# Tuning a nanobody against a small Trp-rich protein

The target was a TIGR02450 family Trp-rich protein from Gammaproteobacteria, or possibly one domain of it. Its binding site combined exposed strand backbone, a patch of nonpolar side chains and a nearby pair of aspartates.

Target sequence: MNNISPKKLLNSKWTAVAPVNKEKHFMVTEIEFDEEGVVILCSIEAVISKRSAPIDWHDLQDDTRWVHGWK

Starting nanobody: QWQLVESGGGLVQAGGSLRLSCTASGFPFSSYDSGWYRQTAGNEREWVAFILRRGTIAYADSVKGRFTISRDNAKNTVYLQMNSLKPEDTAVYYCATRDPNPPLHFSWGQGTPVTVSS

Co-folded model of the target and the binder:
């Protein structure tokens, strides 16, 4: 399980274990919190394509699918 | 095989409203992240609104407060209520769904055009 806290998500770098469409390396580019400090937006962007989408940040904890950093 | 069928697009005057629908077959929306992208000529598709499988909803800044996404699990349908439409909202709107890993691998609908006239 990858250790990542919500406060450290912005600009964090990630590698997909099983890349699709040559999109291997990603960065969290947007994060928003509500008044209680809960994440309400986490957006990830593929480095090669600049394509982005919102994700559930808890998905990054799954080390069978994500490696922390660009590897 | 997954299928996404979109409806509800059309021509509308600025300030008007449209409701887009996307019905899925072959998989339950409740198990996947789903949402809407839009594309203008000469540009890449950009996300507009998402409803994540755990229920979290996200909007792009350009549509916050005007668009509302919802999901009806019994009908296996995702909706986009678009209010206070502006000419810059003119685009082809695509329903999209994905396995969250990797997050950008999408199944797409055919797209439904929305034109907002001034």
């Amino acid at each position: 399980m990858n250790n990542i806290s919500p406060k450290k998500l912005l600009n964090s770098k990630w590698t997909a274990v099983a890349p699709v469409n040559k999109e291997k390396h990603f960065m969290v580019t947007e994060i928003e919190f509500d008044e209680e400090g809960v994440v309400i937006l986490c957006s990830i962007e593929a480095v090669i394509s600049k394509r982005s989408a919102p994700i559930d940040w808890h998905d990054l904890q799954d080390d069978t699918r994500w490696v922390h950093g660009w590897k | 095989q997954w299928q996404l069928v979109e409806s509800g697009g059309g021509l509308v005057q600025a300030g008007g409203s449209l409701r887009l629908s996307c019905t899925a077959s072959g998989f339950p929306f409740s198990s996947y992240d789903s949402g809407w992208y839009r594309q203008t000529a000469g540009n890449e598709r950009e996300w507009v609104a998402f409803i994540l499988r755990r229920g979290t909803i996200a909007y792009a800044d350009s549509v916050k407060g005007r668009f509302t996404i919802s999901r009806d699990n019994a009908k296996n349908t995702v909706y986009l209520q678009m209010n206070s439409l502006k000419p810059e909202d003119t685009a082809v709107y695509y329903c999209a769904t994905r396995d969250p890993n990797p997050p950008l691998h999408f199944s797409w609908g055919q797209g439904t055009p929305v034109t907002v006239s001034s």

Residues are numbered sequentially along each chain, with no antibody scheme, and belong to the binder unless labelled as the target's. Each trial was compared with the best design so far, called the reference. All structures and binding changes here were computed, not measured.

## Trial 1: F29->V + P100->A

So here's the deal with F29->V + P100->A: it was predicted to bind better, and became the reference. Position 29, in CDR1, made no steady contact before or after. In CDR3, A100 lost proline's faint touch on target D59. Elsewhere, T56 gained packing against target I40, and D99 lost its salt bridge to target R65. These contacts did not clearly explain the gain, and neither substitution was tested alone.

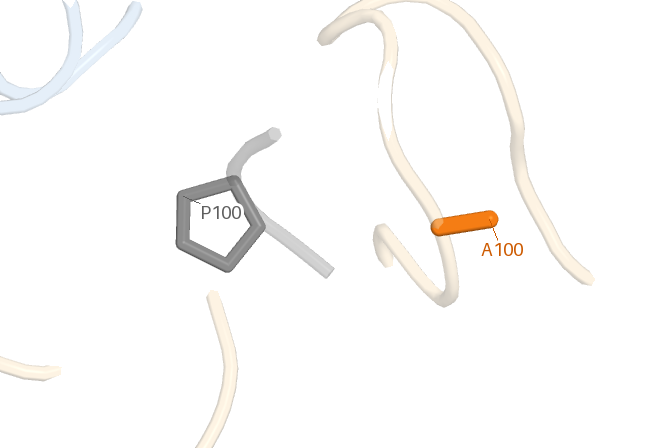
P100->A, with the old binder laid onto the new pose, the old side chain gray and the new orange; target residues, blue in other close-ups, are too distant to appear. These views use one predicted model apiece and draw its polar contacts as dashes; the text follows the consensus of the predictions, so the two can differ.

## Trial 2: P102->R + H105->A

P102->R + H105->A left the nanobody a weaker predicted binder. In CDR3, P102 had nestled against target A16, V20 and W66. Arginine kept only target V20 and brought its positive charge near target R65, while A105 still touched target V20 as histidine had. Either substitution could have been responsible.

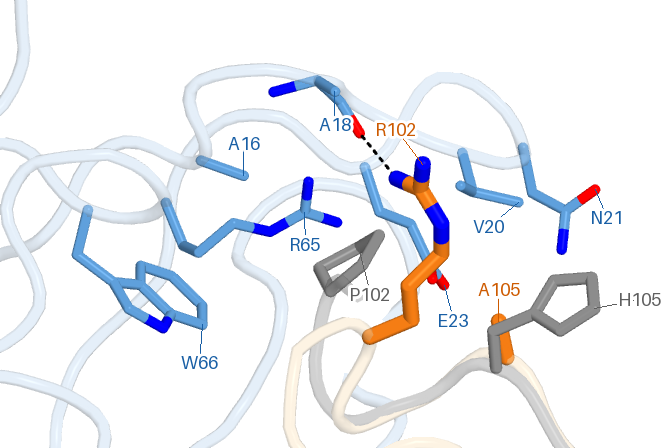
P102->R + H105->A near target A16, V20, R65 and W66.

## Trial 3: L104->Y

When L104->Y was introduced into the reference, predicted binding declined. This CDR3 leucine had contacted target F26, A46, R51, S52 and A53, with a backbone hydrogen bond to target R51. Tyrosine instead met target D59 and W66, hydrogen bonding to the aspartate. The larger, more polar ring may have fitted poorly in leucine's place.

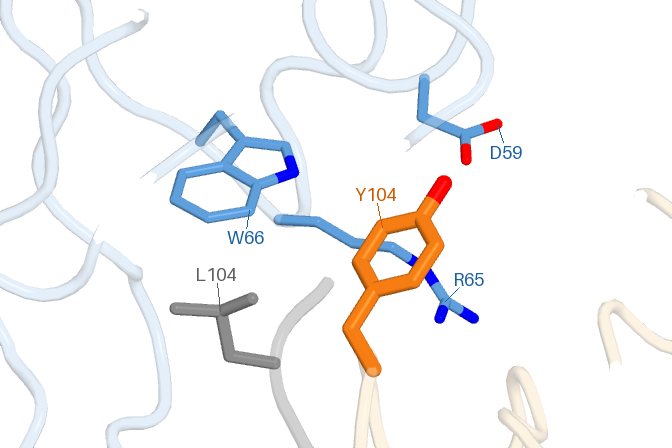
L104->Y with target D59, R65 and W66, the old binder laid onto the new pose.

## Trial 4: L52->F

For L52->F, the predicted change in binding was an increase. In CDR2, leucine had touched only target D56, whereas phenylalanine lay across target P54, I55 and D56. T56 also gained a hydrogen bond to target D56. The ring's broader coverage plausibly outweighed losses elsewhere, including the bond from Y37 to the backbone of target S52. F52 was carried forward.

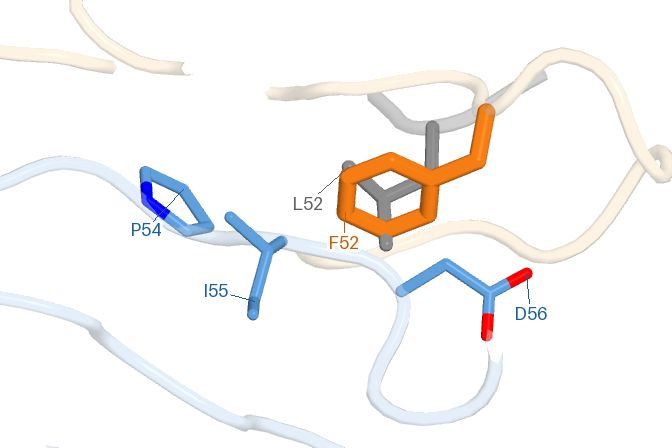
L52->F beside target P54, I55 and D56.

## Trial 5: R98->N + L104->W

R98->N + L104->W probably impaired binding severely, going by the prediction. In CDR3, R98 had hydrogen bonded to the backbone of target P54; the shorter asparagine made no lasting contact. W104 reached target I44 but gave up target A46 and S52, along with the backbone bond to target R51. With both positions disturbed, the blame could not be divided.

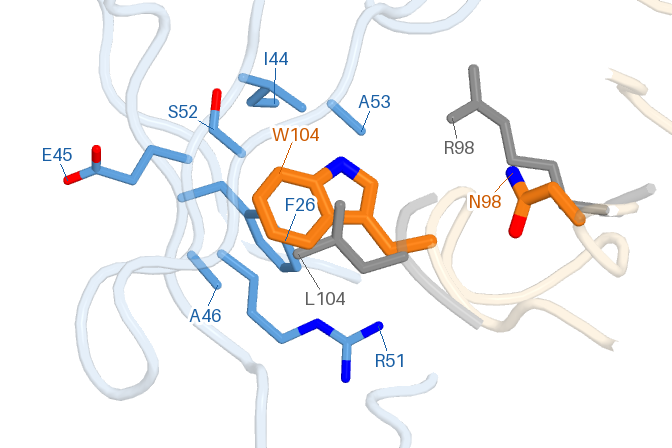
R98->N + L104->W near target F26, I44, A46, R51 and A53.

## Trial 6: R98->Y + N101->A

Here's the deal with R98->Y + N101->A: it was predicted to bind far worse. Tyrosine kept the bond to the backbone of target P54 and added packing there and on target A53. A101 still touched target R65 but lost asparagine's hydrogen bond to that residue's backbone, and L104 slipped off target A46 and S52. Preserving the bond at position 98 was evidently not enough for this pair.

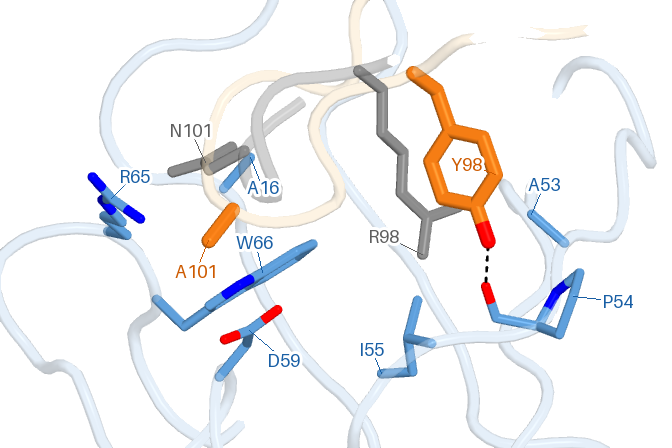
R98->Y + N101->A near target A53, P54, R65 and W66.

## Trial 7: F50->L

F50->L left the nanobody about as good a predicted binder, and the reference kept F50. Both side chains at this CDR2 position rested against target P54, suggesting that a smaller nonpolar group could cover the proline adequately.

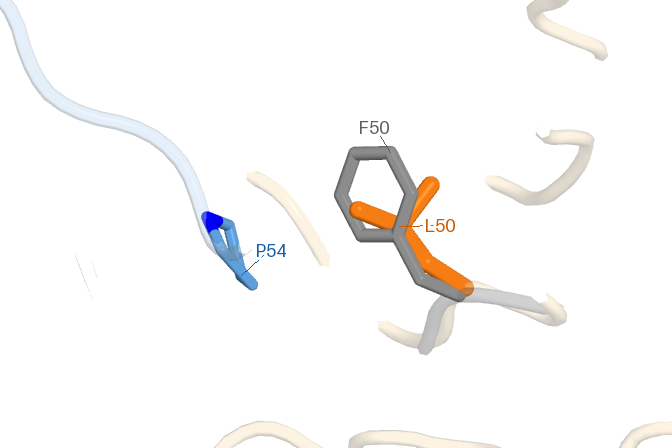
F50->L beside target P54.

## Trial 8: R98->Q

When R98->Q went into the reference, predicted binding fell sharply. Glutamine lost the bond to the backbone of target P54, while P103 left target F26 and L104 left target A46. This single substitution suggested that arginine's long reach helped seat the surrounding CDR3 loop.

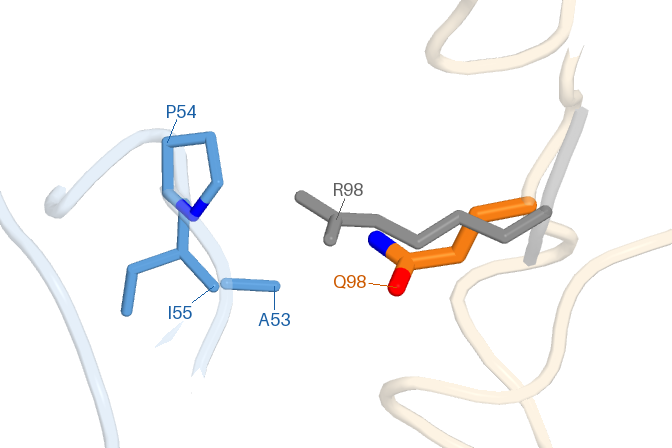
R98->Q near target A53, P54 and I55.

## Trial 9: I57->T

The computed change in binding for I57->T was an increase, so T57 joined the reference. Both residues at this CDR2 position only grazed target I40. Nearby, R54 gained a hydrogen bond to target H58, while T56 lost its bond to target D56. The benefit may have been indirect, through a small adjustment of the loop.

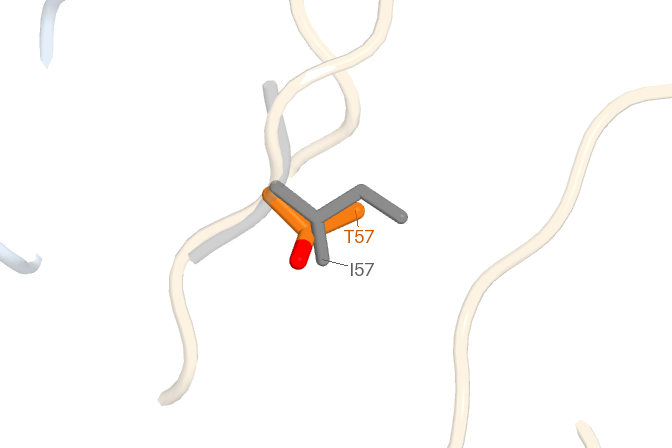
I57->T, with no target residue near enough to draw.

## Trial 10: R54->Y

R54->Y probably impaired binding, according to the prediction. This CDR2 arginine had formed a salt bridge with target D56, plus packing and a hydrogen bond with target H58. Tyrosine merely brushed the aspartate, and its neutral ring could not replace the charge pairing.

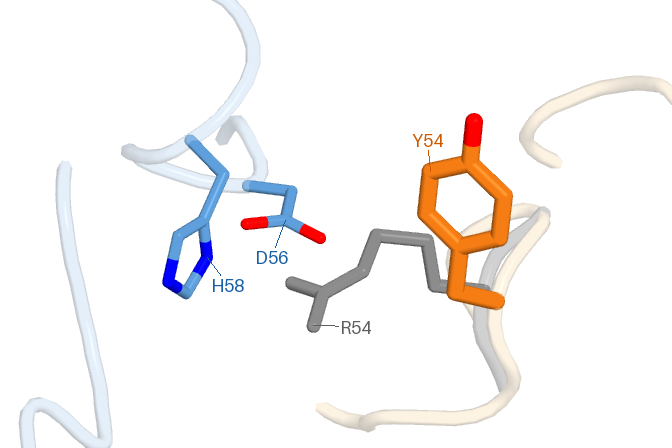
R54->Y beside target D56 and H58.

## Trial 11: P102->R

So here's the deal with P102->R alone: it was predicted to bind about the same, and was not kept. Proline by now touched target A16, P19, V20, F26 and W66, of which arginine retained only the valine. A new salt bridge from R54 to target D59 may have compensated. This cast suspicion on H105->A in trial 2, although the reference had since changed.

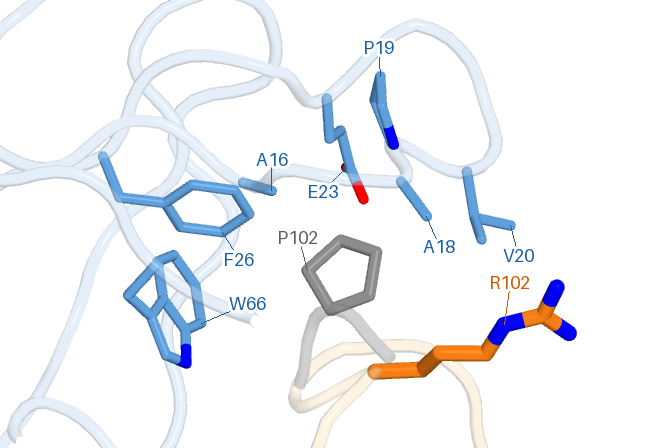
P102->R near target A16, P19, V20, F26 and W66.

## Trial 12: R54->Y + P102->Y

R54->Y + P102->Y left a roughly equal predicted binder, and the reference stood. Y54 lost arginine's contacts with target D56 and H58, and Y102 touched only target V20. Since R54->Y alone had hurt, Y102 apparently offset the cost. The contacts did not show how, though F106 gained packing against target A53.

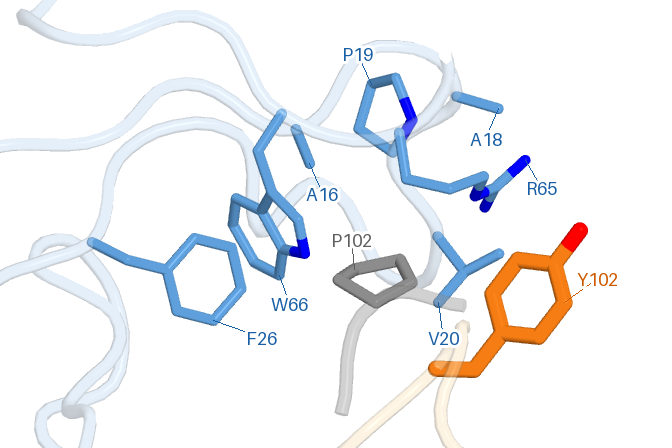
P102->Y near target P19, V20, F26 and W66.

## Trial 13: R53->H + R98->K

When R53->H + R98->K was introduced, modelled binding declined. In CDR2, histidine replaced the salt bridge to target D59 with a hydrogen bond and packing. Lysine preserved the bond to the backbone of target P54 and touched target A53. Lost charge pairing was one possible cause, but neither substitution was isolated.

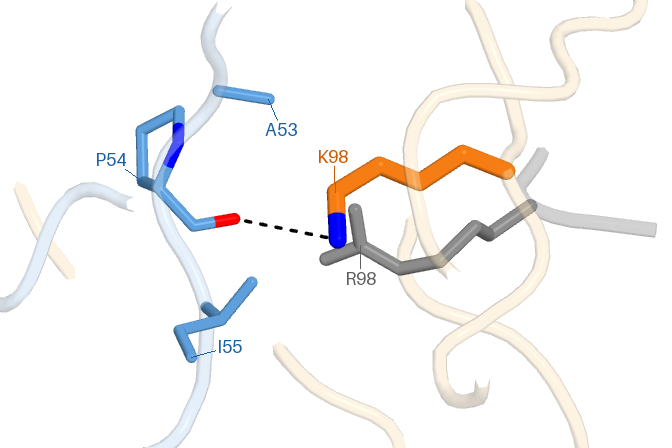
R98->K near target A53, P54 and I55.

## Trial 14: F50->Y

For F50->Y, the predicted change in binding was a decrease. Tyrosine sat against target P54 as phenylalanine had, so the contacts offered no clear reason. Given that leucine had been tolerated, the added hydroxyl may have been too polar or bulky for this spot.

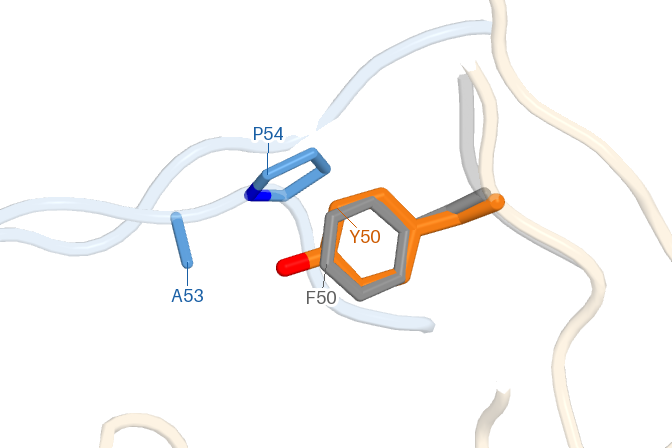
F50->Y beside target A53 and P54.

## Trial 15: P103->N

P103->N probably impaired binding greatly, judging by the model. This CDR3 proline had lain against target F26, I55 and W66, whereas asparagine only skimmed the surface. Neighbours N101, P102 and L104 lost packing too. A rigid, nonpolar ring likely both suited the patch and held the loop in shape.

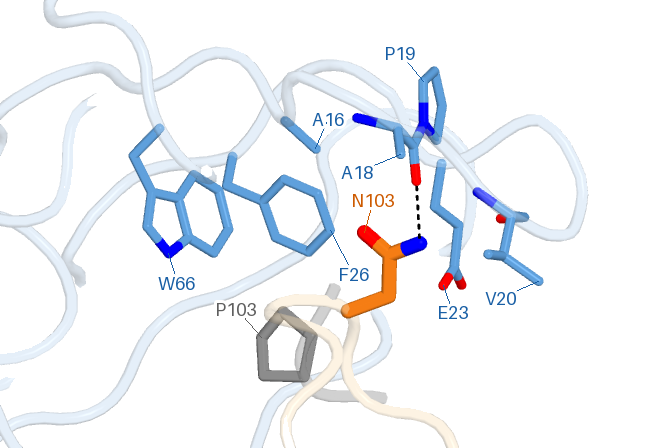
P103->N near target V20, E23, F26 and W66.

## Trial 16: F52->I + R98->S

Here's the deal with F52->I + R98->S: it was predicted to bind far worse. The pair removed the ring lying across target P54, I55 and D56, and the arginine bonded to that stretch's backbone. The variant could not be placed reliably on the target, so its contacts were unknown.

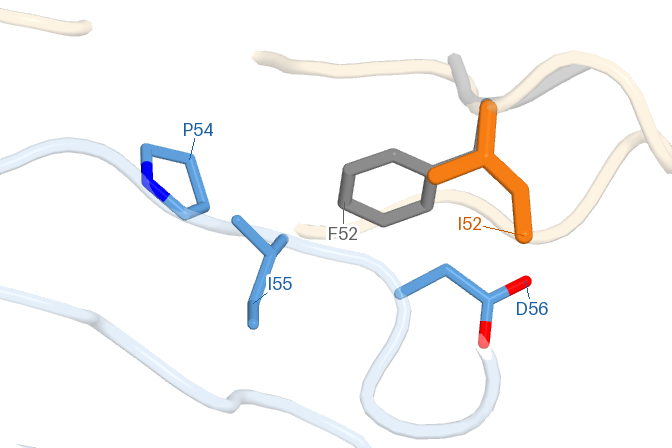
F52->I with target P54, I55 and D56, the variant laid onto the earlier design's pose.

## Trial 17: F106->S

F106->S left the nanobody a much weaker predicted binder. Phenylalanine had only grazed target A53, and serine made no steady contact, so direct contacts hardly explained the drop. The ring may have supported CDR3 from within the binder.

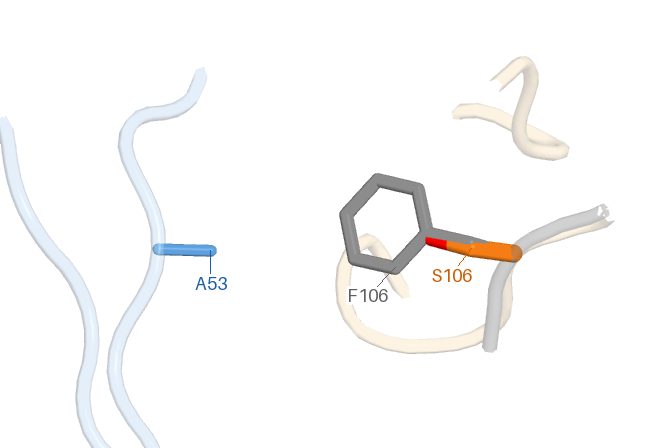
F106->S near target A53.

## Trial 18: F50->W + F106->A

When F50->W + F106->A entered the reference, predicted binding dropped steeply. Tryptophan still met target P54, while alanine lost the slight touch on target A53. The result fitted a structural role for F106, though extra bulk at position 50 could also have contributed.

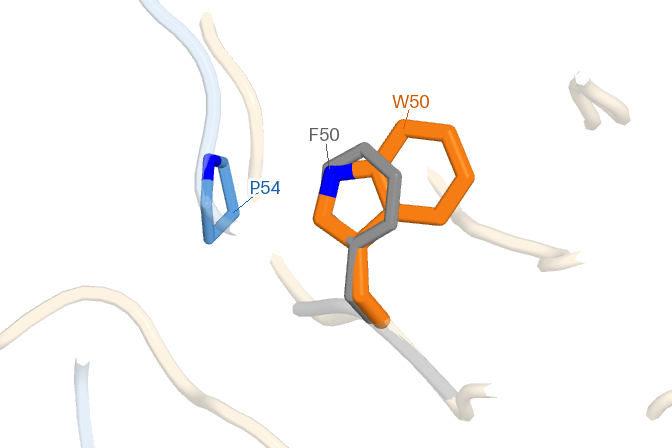
F50->W beside target P54.

## Trial 19: R53->S + P103->L

The computed change in binding for R53->S + P103->L was a large decrease. Serine lost the salt bridge to target D59. Leucine kept proline's contact with target W66 but not with target F26 or I55, hinting that shape mattered as well as greasiness. Either loss could have driven the result.

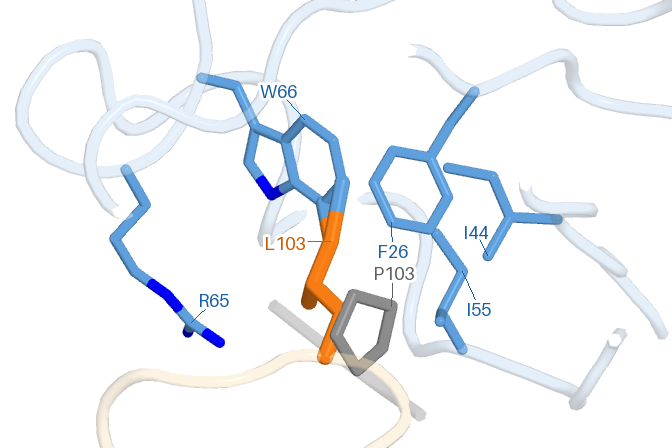
P103->L near target F26, I55 and W66.

## What this target wants

The best design came from trial 9 and carried F29->V + L52->F + I57->T + P100->A. It was predicted to bind far better than the start, with a confidently modelled interface.

Final nanobody: QWQLVESGGGLVQAGGSLRLSCTASGFPVSSYDSGWYRQTAGNEREWVAFIFRRGTTAYADSVKGRFTISRDNAKNTVYLQMNSLKPEDTAVYYCATRDANPPLHFSWGQGTPVTVSS

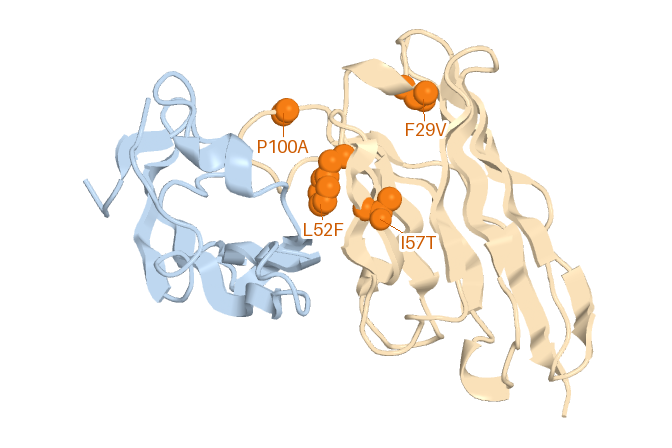
The final complex, with the target pale blue, the binder pale orange and side chains that differ from the start as orange spheres.

In CDR3, the predictions favored proline at 103 against target F26, I55 and W66, leucine at 104 beside target R51 to A53, and arginine at 98 reaching the backbone of target P54. They also favored keeping phenylalanine at 106, despite its scant contact. Position 102 was more forgiving, even though its proline touched much of the patch.

In CDR2, they favored phenylalanine over leucine at 52, threonine over isoleucine at 57, and a nonpolar phenylalanine or leucine at 50 against target P54. Arginines at 54 and 53 matched target D56 and D59, respectively, although R53 was never changed alone.

The predictions argued against shortening R98, replacing P103, stripping the ring from F106, or putting large aromatics at 104 or tyrosine at 50.